# A nanobody against a Pigmentibacter flagellar FlbD family protein

Target, a flagellar FlbD family protein from Pigmentibacter (possibly one domain of it): MIKLTRIDGTEIFLNHMNIQWIECIPDTTITVMNGARIIVKEKIEEVLNLIRVELKIEQQLTVASPENYFLNTKFENEEKSSQKT

Starting nanobody, numbered sequentially along the chain: DVQLVESGGGLVQAGGSLRVSCAASGRTDSILIVGWFRQAPGKEREFVAAIMWDDGITYYADSVKGRFTISRDSAKNTVYLQMNSLKPEDTAVYYCAALAFDYDEDTGRVSPKVYWGQGTQVTVSS

The predicted pose of the binder on its target:
């Protein structure tokens, strides 16, 4: 989970593995897997850094292997491929 | 877009050492983490080691701890896997993979993606 700040100043905790894409228009807008969009105050570089930090914490506190993030991210690529069918 | 090319595979006797390399090109600043996986004939692809792209924190499967070392040369955008004390069960095709948040100029979106190399064969004979 990464902690982000909505435009209205309220906090949200986001599962970084649910991020489908991020846009800057001009505010940082995160689209998650269920199609919801979240506008946050953090710049895209800070969001990416929060994800890096979360990856390191998960490996220290849970199973000692990052393989799930490699395998689960393949889902995004499979969705793009099926759009052409 | 990130492209990965493995090299350095070969034939080595048990107890020997070998270093494989993963050269990354393209938008390498979008990479978060690089990992090594391996696949022996008739087996599932298994995790070997990973390194965080920014600060070099490393991670190892139990089966290779103490024998394998993953490292990165940031000047060359290359990740290495030093394999020592090799055993016949280490025989596999070794793949590198990069998890990146890629920018798509056509859509303006940054998305997580995994890029795989073509693999390099490592064969350990007794």

Every structure and binding outcome here is a computational prediction, with no experimental measurement behind it.

## The CDR loops at the target's helices and strands

In trial 1, with I33F, the predicted association of the binder with the target deteriorates. Ile33 in CDR1 rests against target Phe70, and the larger phenylalanine also reaches Leu55, Gln59 and Pro66. Binder Asp54, however, loses its salt bridge to target Lys56, so the ring may disturb neighbouring contacts.

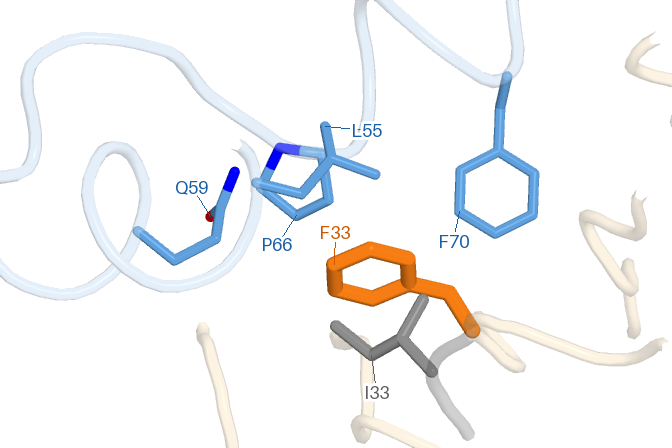
I33F beside target Leu55, Gln59, Pro66 and Phe70, with the old side chain gray, the new one orange and target residues blue. Here and below, any dashes link polar atoms that lie close in one sampled model; some don't hold up in repeat predictions, and the text doesn't count them.

With D54G+G108A in place, the binder in trial 2 roughly matches the current lead, still the starting design, in predicted binding. Gly54 in CDR2 gives up the aspartate's contact with target Arg52 and its salt bridge to Lys56, while CDR3 position 108 only grazes the target before and after. That salt bridge appears dispensable, although new contacts elsewhere may compensate.

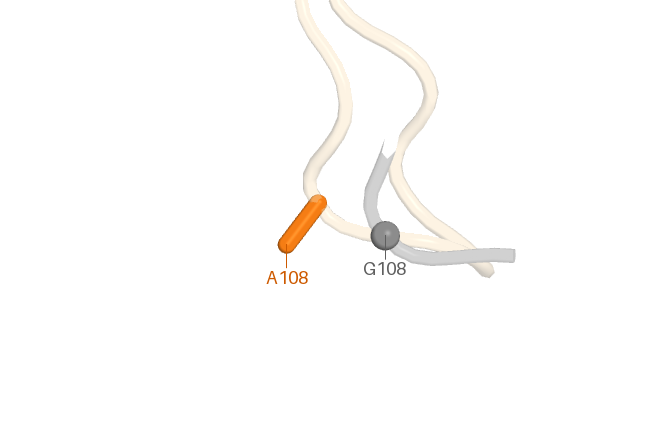
G108A, with no target residue close enough to be drawn.

In trial 3, S111G is predicted to weaken binding. Ser111 in CDR3 forms a hydrogen bond to the backbone of Gln20 in a target strand, whereas glycine merely brushes Gln20 and Trp21. Both the missing hydroxyl and a more flexible loop could contribute.

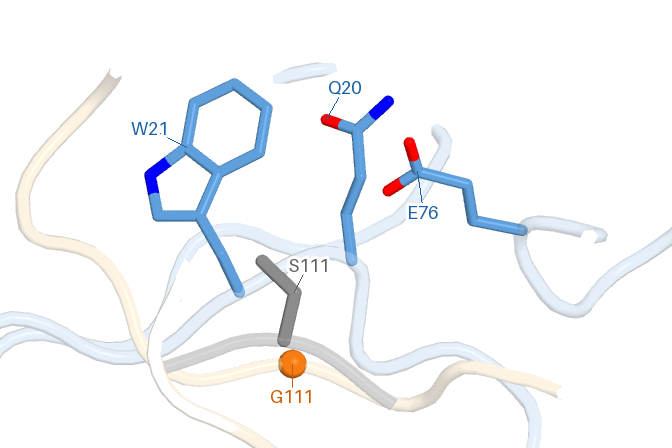
S111G beside target Gln20, Trp21 and Glu76.

Trial 4 introduces R109F, and the computed outcome is a decline. Arg109 in CDR3 lies against target Trp21 and forms a salt bridge with Glu23. Phenylalanine touches both residues but cannot pair with the carboxylate, which suggests that the charge matters. Binder Asp55 also loses its salt bridge to target Lys56.

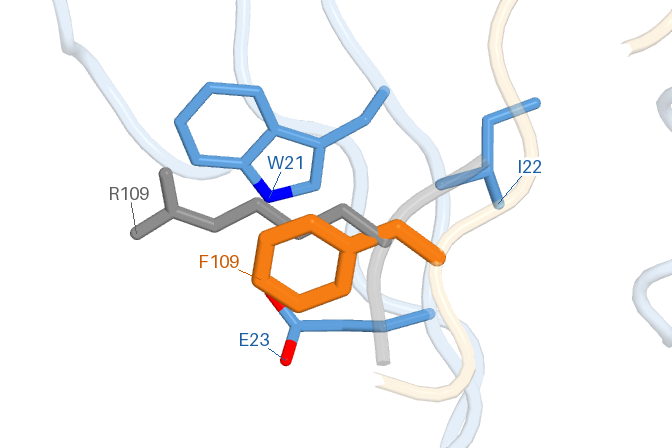
R109F beside target Trp21, Ile22 and Glu23.

With L99V+V114I in trial 5, the modelled association worsens. In CDR3, Val99 adds target Phe70 to the leucine's contact with Tyr69, while Ile114 keeps Phe70 and exchanges Thr73 for Glu76. The binder shifts on the target, and neither mutation can be blamed individually.

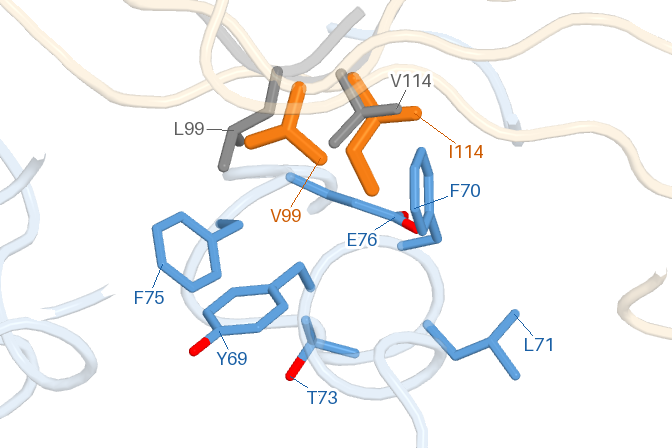
L99V+V114I beside target Tyr69, Phe70, Leu71, Thr73, Phe75 and Glu76.

## Around the target's Arg52 to Gln59 helix

Carrying L32K+Y59S, the binder in trial 6 is predicted to fall far below the current lead. Originally, Leu32 in CDR1 meets target Arg52, and Tyr59 in CDR2 covers target Gln59, Ala64 and Pro66. The variant cannot be placed reliably, so its contacts are unknown. Charge repulsion from Arg52 and loss of the aromatic surface are both plausible causes.

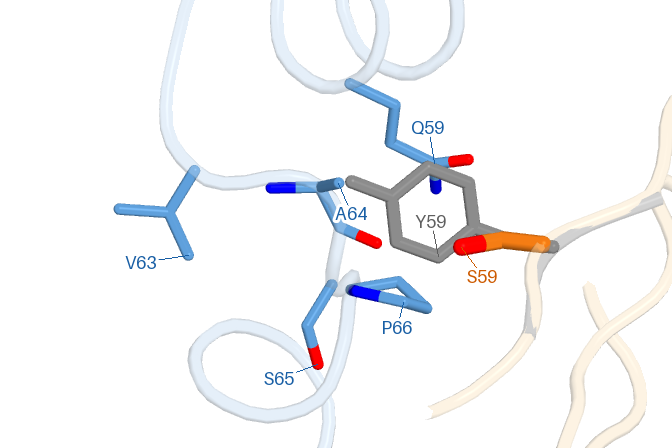
Y59S near target Gln59, Val63, Ala64, Ser65 and Pro66, with the variant laid onto the earlier design's pose.

In trial 7, D29E+M52F leaves predicted binding about as it is. CDR1 position 29 goes from grazing target Arg52 to making no lasting contact. In CDR2, Phe52 keeps the methionine's contacts with target Leu55 and Lys56 but loses Arg52, which instead forms a salt bridge with binder Asp54. Gains and losses may offset each other.

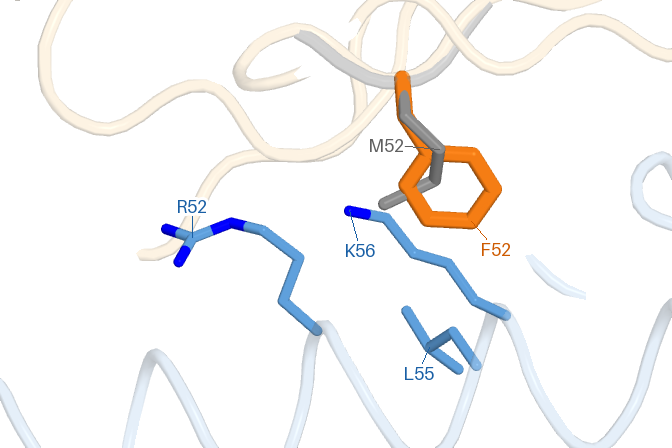
M52F beside target Arg52, Leu55 and Lys56.

## CDR3 position 112 and CDR2 position 52

Trial 8 makes the mutation P112R, and the predicted result is an improvement. Pro112 only skims target Ile19 and Gln20. Arg112 lies against Gln20, forms a main-chain hydrogen bond with it, and also bonds to the backbone of target Tyr69 and Leu71. Arginine offers the backbone NH that proline lacks, plus a long hydrogen-bonding side chain, and both may help. This variant becomes the current lead.

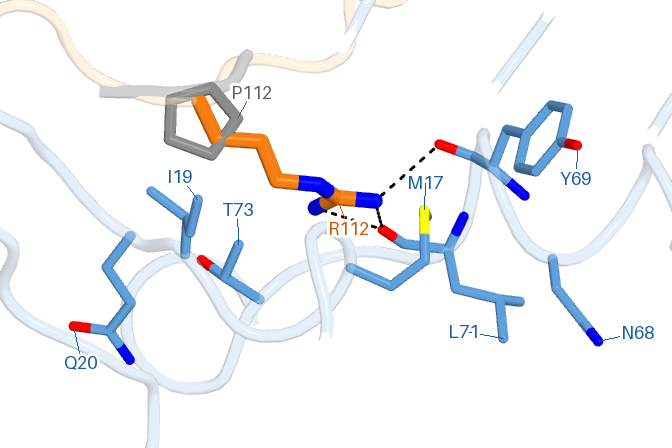
P112R beside target Met17, Ile19, Gln20, Asn68, Tyr69, Leu71 and Thr73.

With M52W in trial 9, the computed association improves. Tryptophan retains the methionine's contacts with target Leu55 and Lys56, extends to Gln59 and Tyr69, and forms a hydrogen bond with Gln59. Its greater reach and indole NH may supply what phenylalanine could not. The pose shifts, leaving binder Ser111 against target Trp21 and binder Arg112 bonded to the backbone of target His16 and Met17. M52W joins P112R in the current lead.

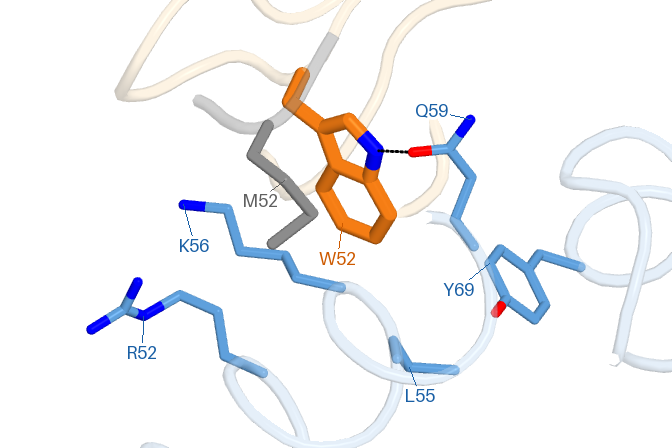
M52W beside target Arg52, Leu55, Lys56, Gln59 and Tyr69.

## CDR3 between the aromatic patch and the strands

With L99F in place, the binder in trial 10 is expected to underperform the current lead. Leu99 sits loosely near target Leu55, Tyr69, Phe70 and Thr73, while phenylalanine settles against Tyr69 and Phe70. Binder Arg112 also gains a salt bridge with target Glu76. These contacts do not explain the decline.

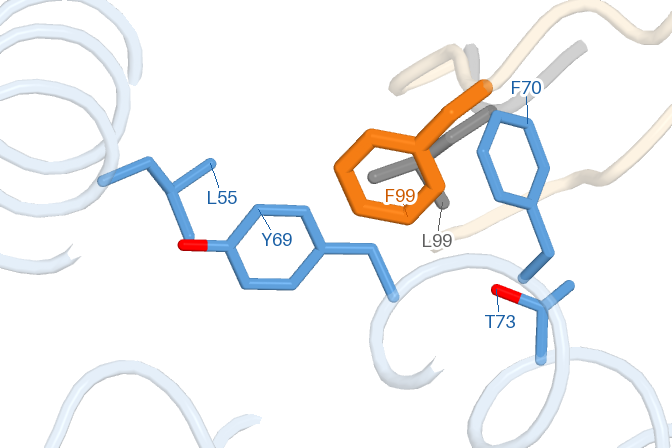
L99F beside target Leu55, Tyr69, Phe70 and Thr73.

In trial 11, D54I+R112Y leaves modelled binding essentially unchanged. Ile54 drops the salt bridge to target Lys56, and binder Trp52 loses its hydrogen bond to target Gln59. Tyr112 keeps a hydrogen bond to the backbone of target His16 and lies against His16, Met17, Ile51 and Phe75. This broader packing may offset the losses, and position 112 does not seem to require a charge.

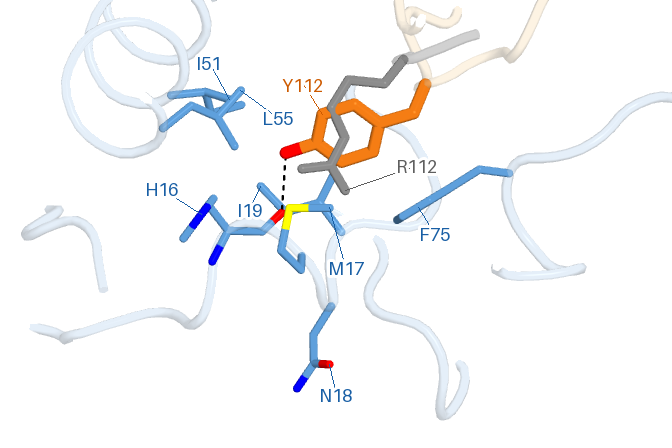
R112Y beside target His16, Met17, Asn18, Ile19, Ile51, Leu55 and Phe75.

Trial 12 introduces S111A, and the predicted outcome is a large decline. Ser111 rests against target Trp21, whereas alanine only brushes Gln20 and Trp21. Since glycine also fares poorly, the hydroxyl probably matters, although the small contact change does not account for so large a drop.

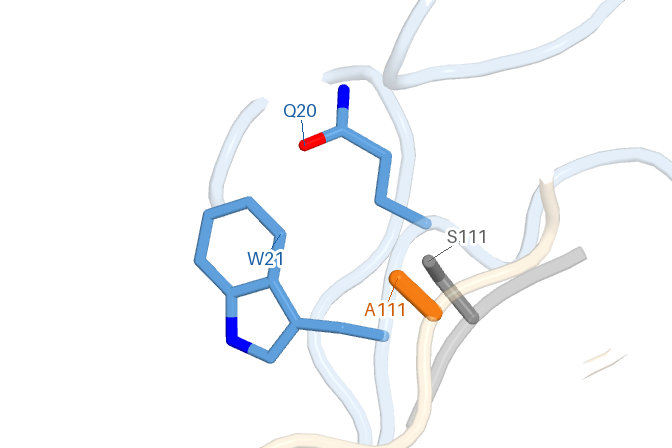
S111A beside target Gln20 and Trp21.

With D55F+R112H in trial 13, the computed association deteriorates sharply. Phe55 in CDR2 touches target Lys56 without the aspartate's salt bridge. The shorter His112 contacts target Thr73 and gives up the bonds to the His16 and Met17 backbone. The binder also loses the links from Asp54 to target Lys56 and from Trp52 to target Gln59. Polar contacts thus disappear in both loops, and the mutations' effects cannot be separated.

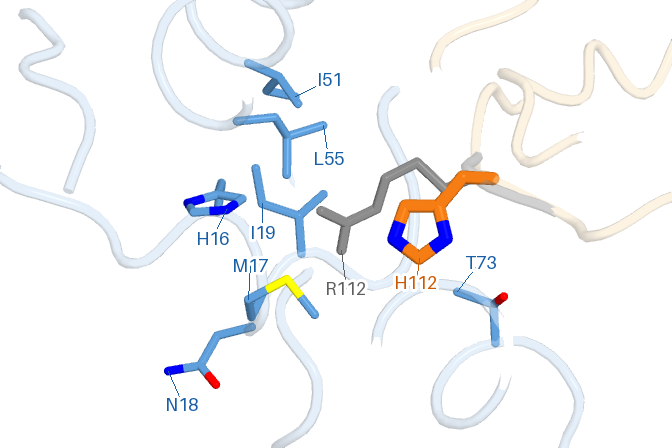
R112H beside target His16, Met17, Asn18, Ile19, Ile51, Leu55 and Thr73.

Bearing R109I, the binder in trial 14 falls far short of the current lead in predicted binding. Isoleucine still meets target Trp21 and Glu23, but the Glu23 salt bridge is gone and no other contact changes. As with phenylalanine, nonpolar contact appears unable to replace the ion pair.

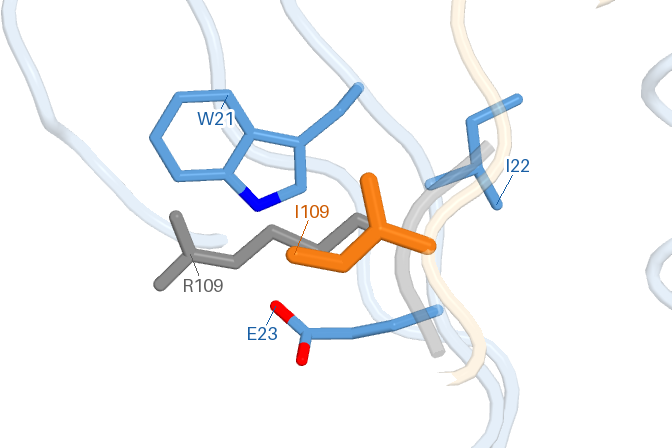
R109I beside target Trp21, Ile22 and Glu23.

In trial 15, S111G+K113Y greatly weakens predicted binding. Gly111 loses the serine's contact with target Trp21, and Tyr113, replacing a lysine with no lasting partner, only grazes target Lys80. The pose also shifts. The result fits the earlier sensitivity of Ser111, though a contribution from K113Y cannot be excluded.

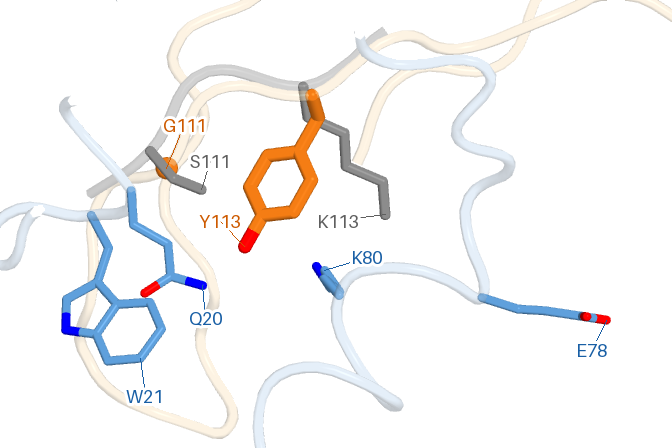
S111G+K113Y beside target Gln20, Trp21, Glu78 and Lys80.

Trial 16 makes the mutation L99M, and the computed outcome is little or no change. Methionine turns the leucine's loose approach into a contact with target Tyr69. A flexible side chain of similar size seems to be accommodated without benefit.

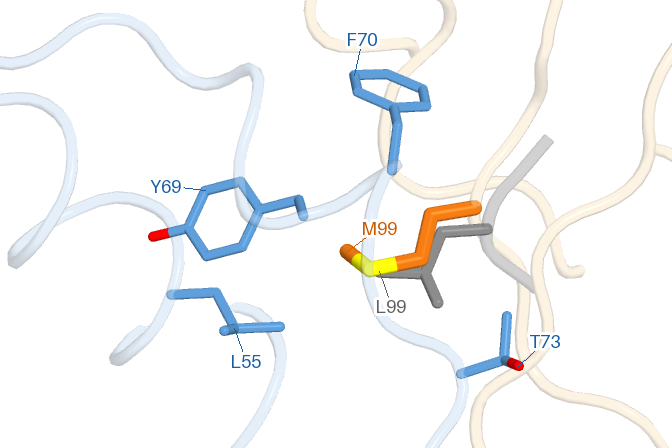
L99M beside target Leu55, Tyr69, Phe70 and Thr73.

## The Phe70 patch and its surroundings

With I33Q+L99F in trial 17, the predicted association improves. Gln33 gives up the isoleucine's contact with target Pro66, keeps Phe70 and forms a hydrogen bond with Gln59. Phe99 now lies against target Leu55, Tyr69, Phe70 and Phe75, and binder Tyr59 gains a hydrogen bond to the backbone of target Gln60. L99F alone is unfavorable on the same lead, so I33Q makes the difference, perhaps by letting the ring seat better. I33Q is not tested alone, and both mutations enter the current lead.

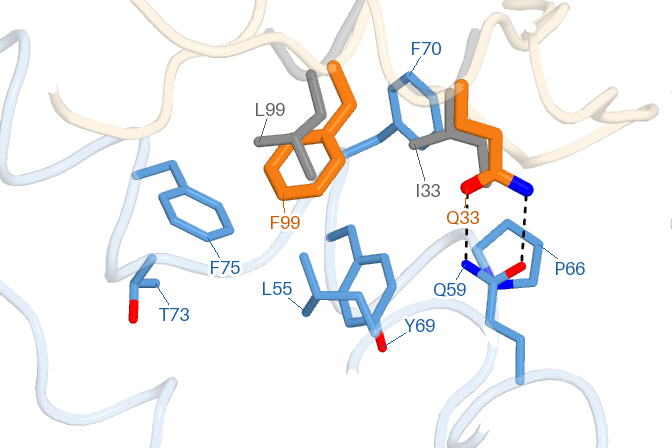
I33Q+L99F beside target Leu55, Gln59, Pro66, Tyr69, Phe70, Thr73 and Phe75.

With G35T+R109L in place, the binder in trial 18 is predicted to perform far worse than the current lead. Thr35 in CDR1 meets target Pro66, where glycine only skirted Phe70. The pose shifts, and binder Gln33 and Phe37 lose target Phe70. Leu109 retains contact with target Trp21 and Glu23 but lacks the salt bridge. This agrees with the other Arg109 replacements, although crowding by threonine may also contribute.

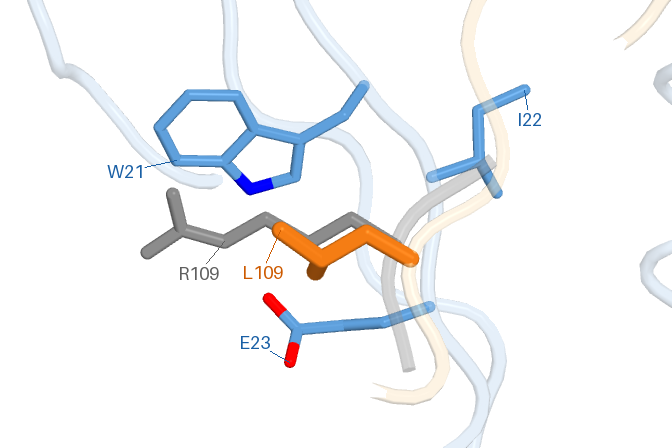
R109L beside target Trp21, Ile22 and Glu23.

In trial 19, I57L leaves expected binding much as it is. Leucine in CDR2 makes fuller contact with target Gln60 than isoleucine does, while binder Asp54 loses a salt bridge to target Arg52. These small changes may cancel, and the mutation is not retained.

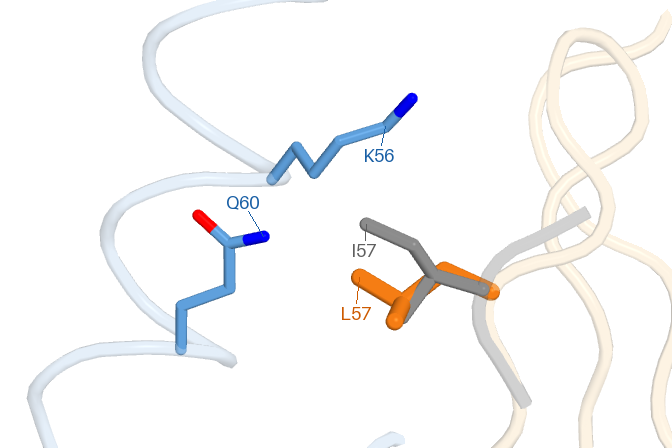
I57L beside target Lys56 and Gln60.

## The interface as a whole

The best design comes from trial 17 and carries I33Q+M52W+L99F+P112R. It is predicted to bind far better than the starting nanobody, with a confidently modelled interface.

Final sequence: DVQLVESGGGLVQAGGSLRVSCAASGRTDSILQVGWFRQAPGKEREFVAAIWWDDGITYYADSVKGRFTISRDSAKNTVYLQMNSLKPEDTAVYYCAAFAFDYDEDTGRVSRKVYWGQGTQVTVSS

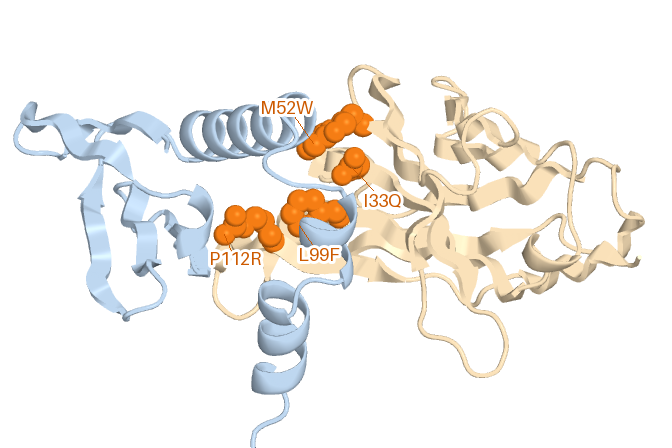
The whole final complex, with the target pale blue, the binder pale orange and side chains that differ from the start as orange spheres.

Along the target's strands, the predictions favor binder Arg109 paired with target Glu23 and binder Ser111 beside target Trp21, with binder Val110 making a main-chain hydrogen bond to target Ile22. At binder position 112 they favor a long side chain that can hydrogen-bond to the target backbone: arginine or, on weaker evidence, tyrosine.

On the helices, they favor tryptophan at binder position 52 and glutamine at 33, both bonded to target Gln59. Phenylalanine at 99 suits the hydrophobic patch of target Leu55, Tyr69, Phe70 and Phe75, but is favored only alongside Gln33. Binder framework residues Phe37 and Phe47 cover target Phe70 and Pro66, respectively. Binder Asp54 and Asp55 complement target Lys56, though Asp54 appears replaceable.

The predictions argue against nonpolar residues at binder position 109, glycine or alanine at 111, and phenylalanine at 33. The pairs L32K+Y59S, D55F+R112H and L99V+V114I are also disfavored. Added nonpolar contact alone is a poor guide on this target, where each predicted gain comes with a new hydrogen bond.